Mutating a minibinder against a GyrI-like protein

The target was a GyrI-like domain-containing protein from Evansella, and the sequence used may represent one domain of it. Its binding site combined helices, strands and loops, with aromatic and aliphatic side chains set among charged ones.

Target sequence: METAEVKIVKKPSFQVTGLKWEGGFRQAAKGRIRDTIEEFIDREEEVENPTDTSRMWGLSYHTMPDGFTHYTGYEVEGEAELPDGMEAVIVPEYTYAVYSHRKGQDIGSSYARLSQWIQENGYVPFKEEDLPDYDPLPMKFELYNYENILSEVPEFDIYIPVTKK

Starting sequence of the 85-residue minibinder: GLEEERRRIREVLEEGVAEYRRRVPDDLSEEERLDKVLDYAYMALWQNYGPSASLIVEEVASDGDEFVFRVRAGGRIYVLRVKKQ

This is the structural model for those sequences.
């Protein structure tokens, strides 16, 4: 049995510049969210002051009963104009449980292992007051290597905001 | 592996069917029921796989006391049977 190590990471507040997608779960799966990711990739050079263009964030928030809000973009530093149609997303300082999903592993099993680890180690997922209680993991952040974000077998780090119970 | 993936997808679809059963009235037409089951399947997939998963439910059908899902996971196709009750 090989389980990737879960790490606890405290990360200060940061900003992502990127494109928003918002819609239903079925729409997302049928490629609509991938259209937005493809648009970002085509326009990524428009982003000013990226801290690391080899890594891309996917920030997902369960904002509606039948859908969610997703931001695809680069972490940035300093002041910059936003490209047309892009948004600035401020992520507060959080503590995260972080699990590295490796190529070839089942993504659902990775999320299940991370959730189990959180429970077993005295943590609970953090929930912002303005997010509904539909989902035990209402904030799911993923950090990709730029090359892999559209891969059918991606690698990425799963960041789940947590607090100690 | 392939067996872990198949098993996990079926478990997630079972969660979706369970939520469908709790939320959706039984006075819908068969076509309407299959459409609703599909919505709940996708919700469960998102909840358990996150935004990056490439899982497409290509078809859902009713076969007796089961829903039959055809799921494409990248280059793989799984046919998964889930009890309606």
């Amino acid at each position: 049995m090989e389980t990737a190590e879960v790490k606890i990471v405290k990360k200060p507040s940061f900003q992502v510049t990127g494109l928003k997608w918002e819609g239903g779960f079925r729409q997302a799966a049928k490629g609509r969210i991938r259209d937005t990711i493809e648009e970002f990739i085509d326009r990524e050079e428009e982003v000013e002051n990226p801290t690391d263009t080899s890594r891309m964030w996917g920030l997902s928030y369960h904002t509606m009963p039948d859908g969610f809000t997703h931001y695809t973009g680069y972490e940035v530093e300093g002041e910059a104009e936003l490209p047309d149609g892009m948004e600035a997303v401020i992520v507060p300082e959080y503590t995260y449980a972080v699990y590295s999903h490796r190529k070839g592993q089942d993504i659902g099993s990775s999320y299940a292992r991370l959730s189990q680890w959180i429970q077993e180690n005295g943590y609970v997922p953090f929930k912002e007051e303005d997010l509904p209680d539909y989902d035990p993991l209402p904030m799911k952040f993923e950090l990709y290597n730029y090359e892999n974000i559209l891969s059918e077998v991606p690698e990425f780090d799963i960041y789940i905001p947590v607090t100690k119970k | 592996g392939l067996e872990e993936e198949r098993r996990r997808i079926r478990e997630v679809l079972e969660e979706g069917v369970a939520e469908y059963r709790r939320r959706v009235p039984d006075d819908l037409s068969e076509e309407e029921r299959l459409d609703k089951v599909l919505d709940y399947a996708y919700m469960a997939l998102w909840q358990n796989y996150g935004p990056s998963a490439s899982l497409i439910v290509e078809e859902v059908a009713s076969d007796g006391d089961e829903f039959v899902f055809r799921v494409r996971a990248g280059g793989r196709i799984y046919v998964l049977r889930v009890k309606k009750q």

In the starting model, the binder's second helix laid Tyr42, Met43 and Trp46 against target Phe25, while binder Asp35 and Asp39 formed salt bridges with target Arg26. The following binder loop reached target Glu142 and Tyr144, and the first helix lay beside target Asp106 and Gly108. All structures and binding effects described here were computed, not measured. Each mutation was made in the current lead, the best design up to that point.

1. The first trial, D39Y, replaced the aspartate in the binder's second helix that paired with target Arg26. The predicted effect was strongly negative, and the starting design remained the current lead. No reliable pose emerged for the variant, so the tyrosine's contacts were unknown. Removing the negative charge beside an arginine was a likely cost, perhaps compounded by the bulk of the ring.

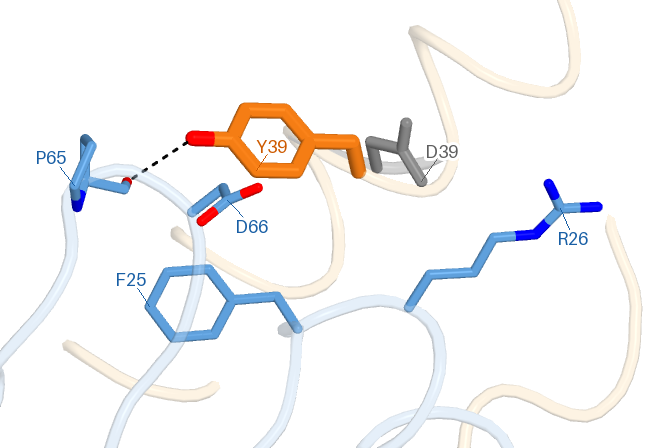
D39Y is shown near target Phe25, Arg26 and Asp66, with the old side chain gray, the new one orange and target residues blue. Throughout, dashed lines are the polar contacts of just the one model drawn; some don't hold up in repeat predictions, and the text doesn't count them.

2. Binder Ser54, a loop residue that only grazed target Arg34, was mutated to arginine (S54R). The modelled interaction got stronger, and this variant became the current lead. Arg54 formed hydrogen bonds to the backbone of target Leu150 and Ser151. Reaching that loop apparently outweighed the drawback of placing a positive charge near target Arg34.

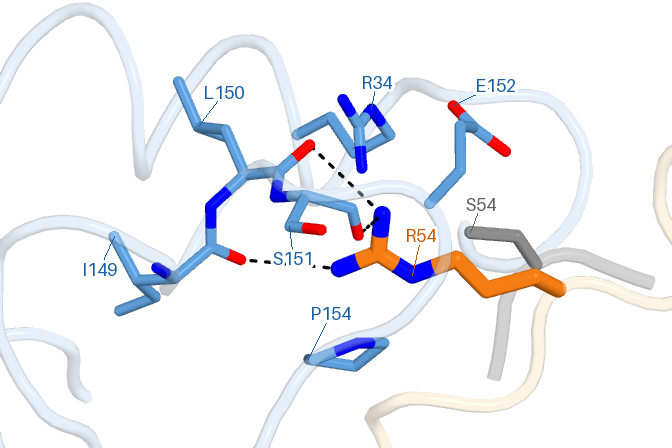
S54R is shown with target Arg34, Leu150 and Ser151.

3. R54K exchanged that arginine, and its hydrogen-bonding guanidinium group, for lysine. The variant scored below the current lead and was dropped. Lys54 still lay near target Arg34 but made no bonds to the loop backbone, and binder Glu4 and Arg8 lost their contacts with target Ser109 and Gly108. Engagement of the loop, more than positive charge, therefore seemed to explain the value of arginine.

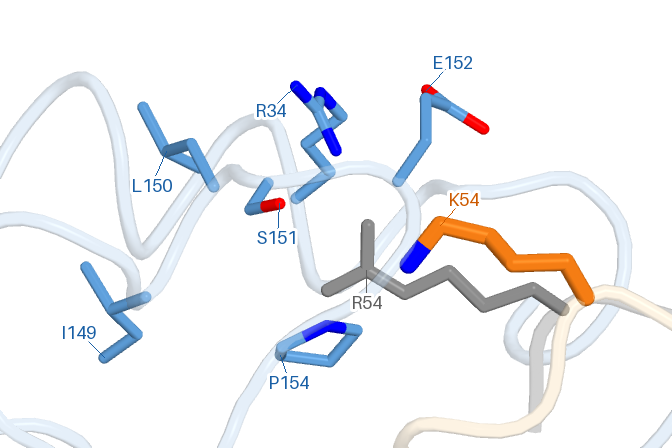
R54K is shown with target Arg34, Leu150 and Ser151.

4. In the binder's first helix, Glu5 sat close to the like charge of target Asp106, and E5L substituted leucine. This gave a poorer predicted binder, which was not kept. Leu5 made only marginal contact with Asp106. Relief of the apparent repulsion brought no net gain, possibly because an exposed helical position beside a charged residue suits a polar side chain.

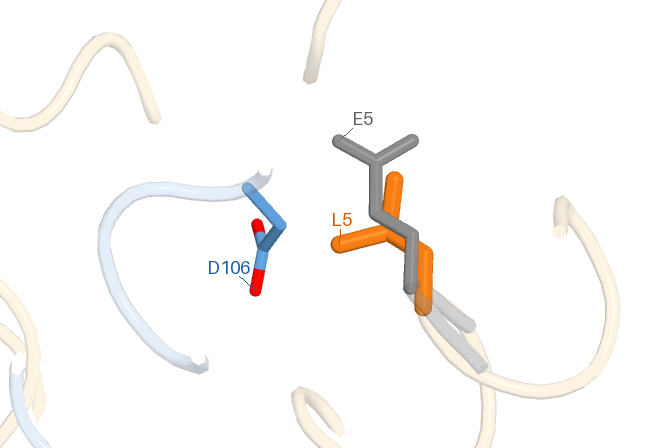
E5L is shown beside target Asp106.

5. I56T altered an isoleucine in the binder's first strand that rested against target Ala29 and Lys30. The mutation was predicted to destabilize the complex and was discarded. Thr56 scarcely reached Ala29, and binder Arg8 lost its hydrogen bond to target Gly108. The smaller, more polar threonine probably could not supply the same nonpolar cover.

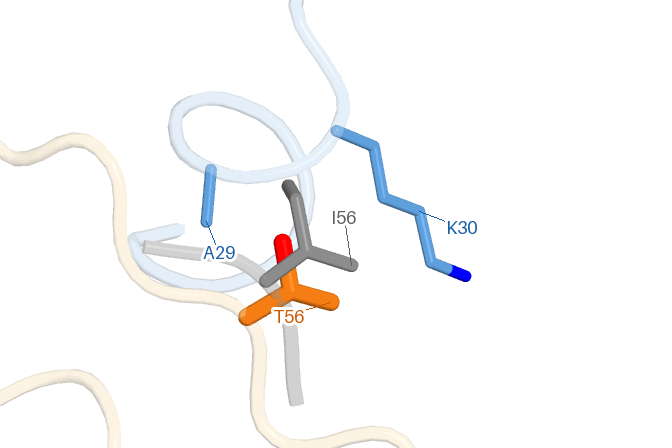
I56T is shown with target Ala29 and Lys30.

6. Binder Gly50, a loop residue in slight contact with target Tyr111, Lys140 and Glu142, became tryptophan in G50W. The predicted effect was negative, so the current lead stood. The variant could not be placed on the target with confidence. There may have been too little room for an indole ring, or the loop may have needed glycine's backbone freedom.

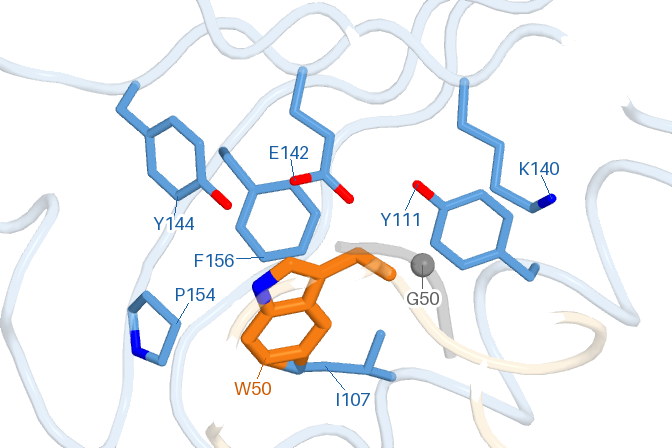
G50W is shown among target Tyr111, Lys140 and Glu142.

7. R8G removed a side chain in the binder's first helix that packed against target Gly108 and hydrogen-bonded to its backbone. The modelled interaction got weaker, and Arg8 was retained. Gly8 had no consistent target contact. Hydrogen bonds also disappeared between binder Glu4 and target Ser109, binder Asp35 and target Arg26, and binder Tyr49 and target Asp106. The lost anchor and glycine's low helix propensity could both have contributed.

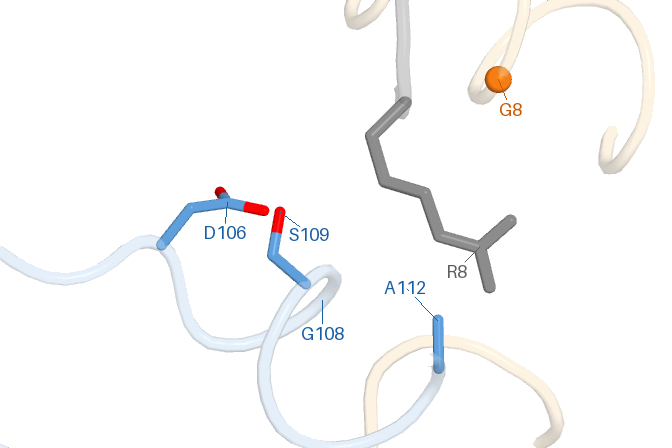
R8G is shown with target Asp106, Gly108 and Ser109.

8. Binder Ser52 hydrogen-bonded from its loop to target Glu142 and Tyr144 and touched target Phe156. Its replacement by tryptophan, S52W, left predicted binding about the same and was not adopted. Trp52 kept a hydrogen bond to Tyr144 and packed against target Ile37, Tyr144, Ile149 and Leu150. The added nonpolar contact may simply have offset the lost bond to Glu142.

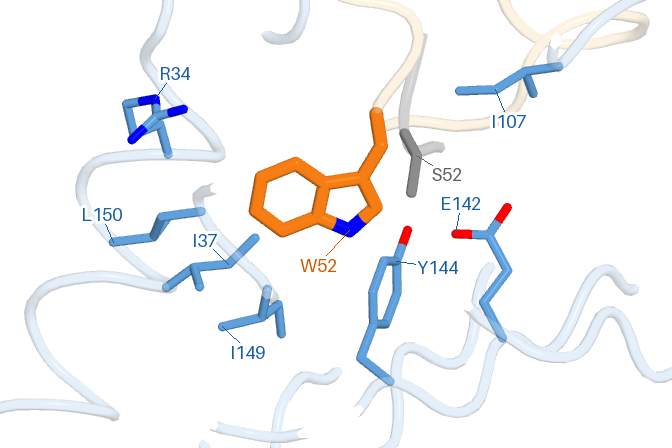
S52W is shown with target Ile37, Glu142, Tyr144, Ile149 and Leu150.

9. R54W placed tryptophan where binder Arg54 had bonded to the backbone of target Leu150 and Ser151, close to target Arg34. The variant scored above the current lead and succeeded it. Trp54 packed against target Ile107 and the stretch from Ser151 to Pro154. Binder contacts around target Arg26 and Ala29 also rearranged, and binder Arg8 lost its hydrogen bond to target Gly108. The broad, neutral ring probably helped by covering the loop without the repulsion from Arg34.

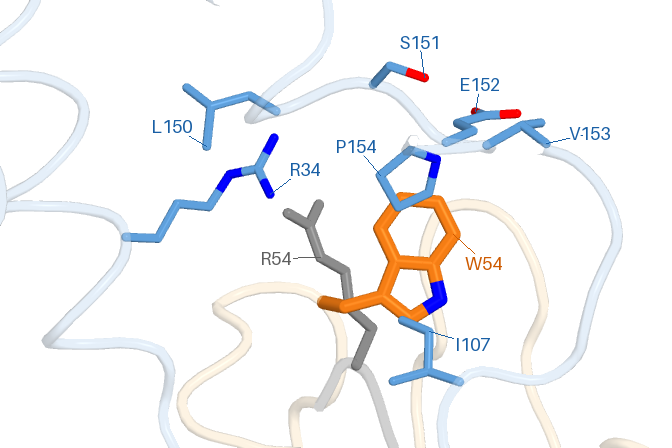
R54W is shown with target Arg34, Ile107, Ser151, Glu152 and Pro154.

10. At the end of the binder's second helix, Asn48 lightly brushed target Ile107, Gly108 and Tyr111. N48I made it an isoleucine. The result was a much poorer predicted binder and was set aside. No dependable pose was obtained, and the sparse original contacts did not explain so large a loss. One possibility was that a beta-branched residue disturbed the turn out of the helix.

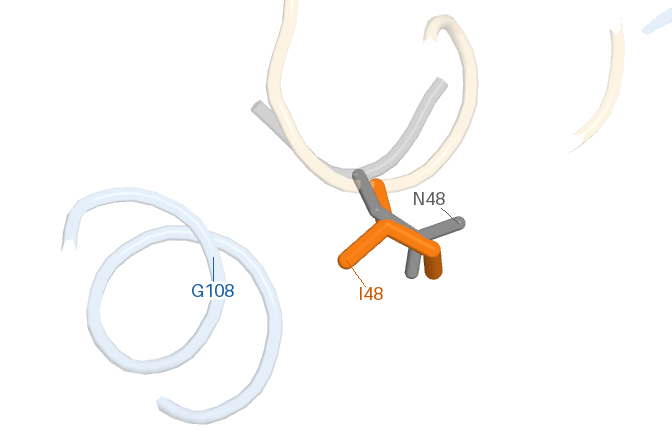
N48I is shown beside target Gly108.

11. Binder Val57, in the first strand, packed against target Ala29 and shared a backbone-to-backbone hydrogen bond with it. The conservative mutation V57L was predicted to destabilize the complex greatly and was not carried forward. Leu57 preserved the hydrogen bond but not the packing. Binder Leu38 also lost contact with Ala29, and binder Asp39 lost its bond to the backbone of target Arg26. The longer side chain may have upset a close fit around this target helix.

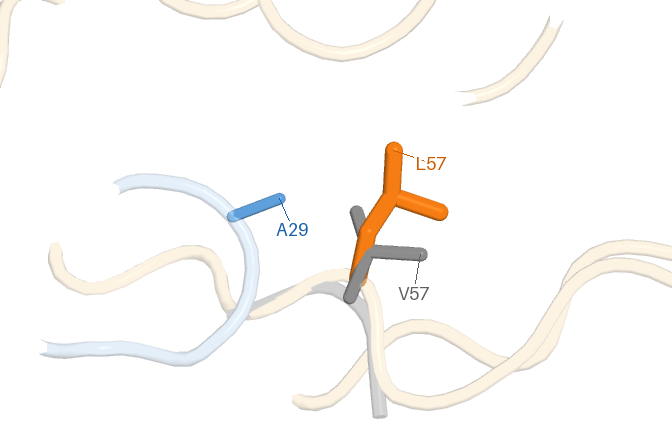
V57L is shown beside target Ala29.

12. S52A removed the hydroxyl of binder Ser52, which in the current lead only skimmed target Glu142 and Tyr144. The variant scored below that design, and serine stayed. Ala52 had no persistent target contact, while binder Lys36 came near the like charge of target Arg26. Since serine and tryptophan had each been able to hydrogen-bond to Tyr144, a donor may have been useful here, although serine's faint contacts made this uncertain.

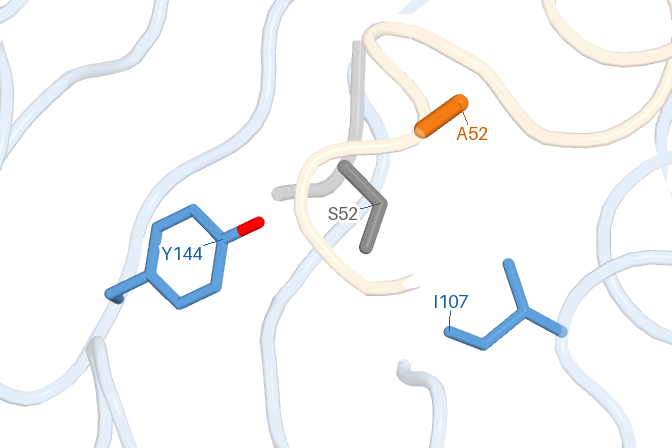
S52A is shown with target Ile107 and Tyr144.

13. D39R reversed the charge of binder Asp39, which by then engaged target Arg26 through a salt bridge, packing and a hydrogen bond to its backbone. The modelled interaction weakened, leaving the current lead in place. Arg39 lay against target Asp66 instead. Binder Asp35 gained a salt bridge to Arg26 but lost its backbone hydrogen bond there, and binder Trp46 lost contact with target Ser60 and Tyr61. Together with D39Y, this suggested that position 39 needed an acidic partner for Arg26.

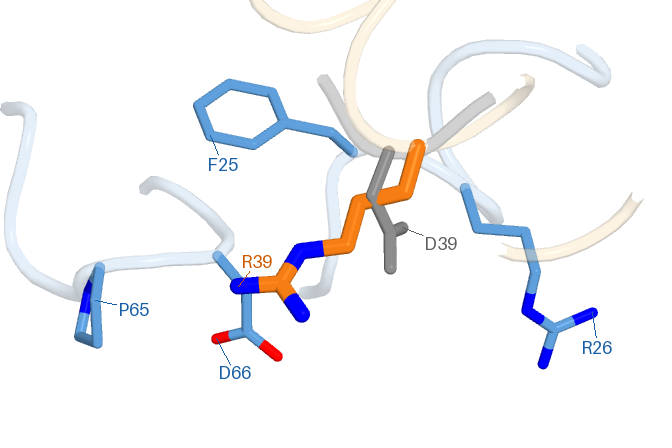
D39R is shown with target Arg26 and Asp66.

14. Binder Gly74 lay in a later loop, just within reach of target Glu152, and G74R introduced arginine there. The predicted effect was negative, and the glycine was kept. Arg74 nevertheless packed against Glu152 and hydrogen-bonded to the backbone of target Ile149 and Ser151, while binder Asp35 gained a salt bridge to target Arg26. These contacts did not account for the outcome; strain in a turn suited to glycine was a possible cause.

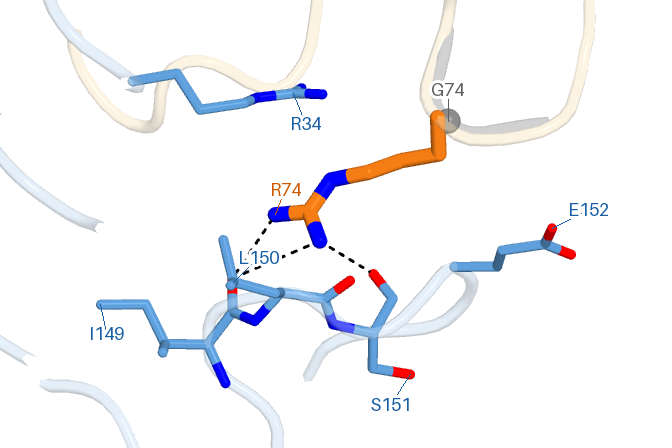
G74R is shown with target Ile149, Ser151 and Glu152.

15. Y42K put lysine in place of a tyrosine in the binder's second helix that covered target Phe25, Ala28 and Ala29. This variant scored far below the current lead and was abandoned. Its position on the target could not be modelled reliably. A flexible, charged side chain was presumably a poor substitute for a ring on this nonpolar patch, particularly with target Arg26 nearby.

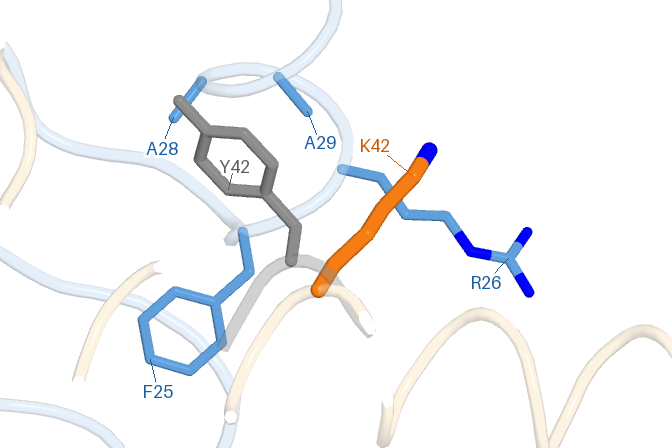
Y42K is shown with target Phe25, Arg26, Ala28 and Ala29.

16. E5Y returned to binder Glu5, still close to the negative charge of target Asp106. Tyrosine made the design a poorer predicted binder and was not retained. Tyr5 packed against Asp106, and binder Arg72 gained a salt bridge to target Glu152. However, binder Tyr49 lost its hydrogen bond to Asp106, and binder Trp46 lost contact with target Ser60. As with leucine, a less polar residue seemed to offer too little in exchange for the glutamate.

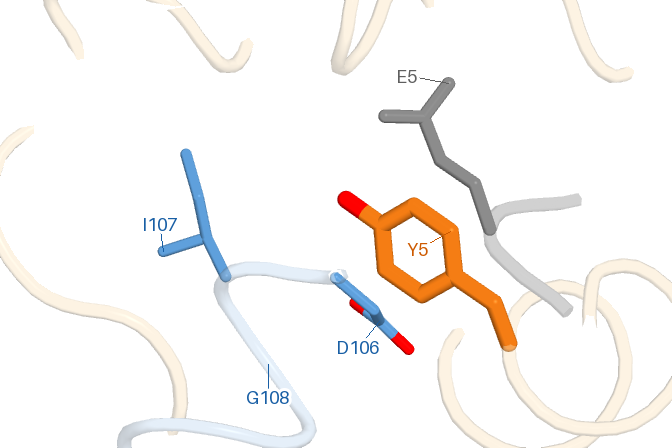
E5Y is shown with target Asp106, Ile107 and Gly108.

17. A53G removed the methyl group of binder Ala53, a loop residue that packed against target Arg34. The mutation was predicted to stabilize the complex greatly, and the variant became the current lead. Gly53 formed a backbone hydrogen bond to Arg34. Binder Trp46 gained a backbone hydrogen bond to target Lys140, and binder Tyr42 regained packing against target Arg26, although binder Asp35 and Leu38 lost packing in that region. A smaller, more flexible residue probably let the loop settle into a better position for hydrogen bonding.

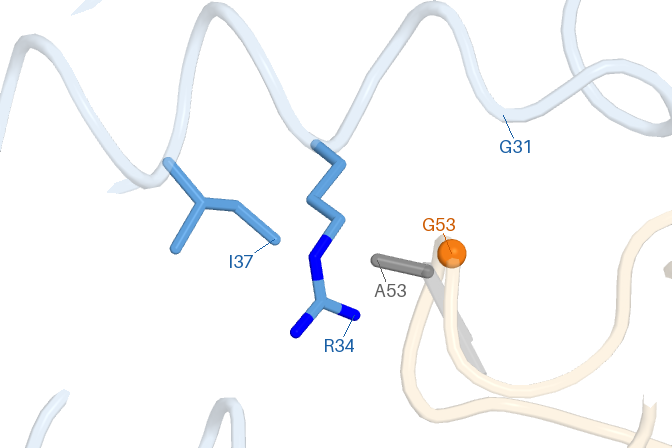
A53G is shown with target Gly31, Arg34 and Ile37.

The best design overall differed from the start by A53G and S54W, the latter reached by way of arginine. It was a far better predicted binder than the starting design, and its interface was modelled with confidence.

Final sequence: GLEEERRRIREVLEEGVAEYRRRVPDDLSEEERLDKVLDYAYMALWQNYGPSGWLIVEEVASDGDEFVFRVRAGGRIYVLRVKKQ

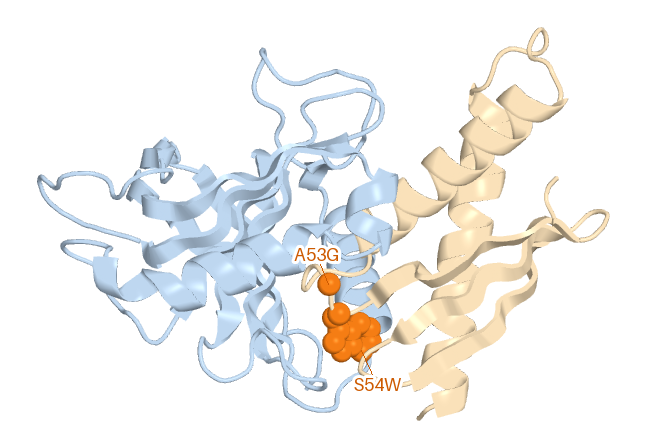
The final complex is shown with the target pale blue, the binder pale orange and the side chains that differ from the start as orange spheres.

For this target, the predictions favored a binder that gripped the helix bearing Phe25, Arg26 and Ala29. That called for aromatic Tyr42 over the nonpolar patch, acidic Asp39 opposite the arginine, and closely fitting aliphatic residues in the strand, Ile56 and Val57. Binder Asp35, Met43 and Trp46 also contacted this helix but were never varied. In the loop, the predictions favored glycine at binder position 53, with its backbone bonded to target Arg34, and tryptophan at 54, against target Ile107, Glu152 and Pro154. Binder Arg8 was preferred to glycine beside target Gly108, and position 52 accepted serine or tryptophan more readily than alanine.

The predictions argued most strongly against tyrosine at binder position 39, lysine at 42, isoleucine at 48 and leucine at 57. They also disfavored a positive charge at 39, bulky replacements for Gly50 and Gly74, and leucine or tyrosine in place of Glu5. Neither adding contacts nor removing a like-charge pair was enough by itself to improve predicted binding.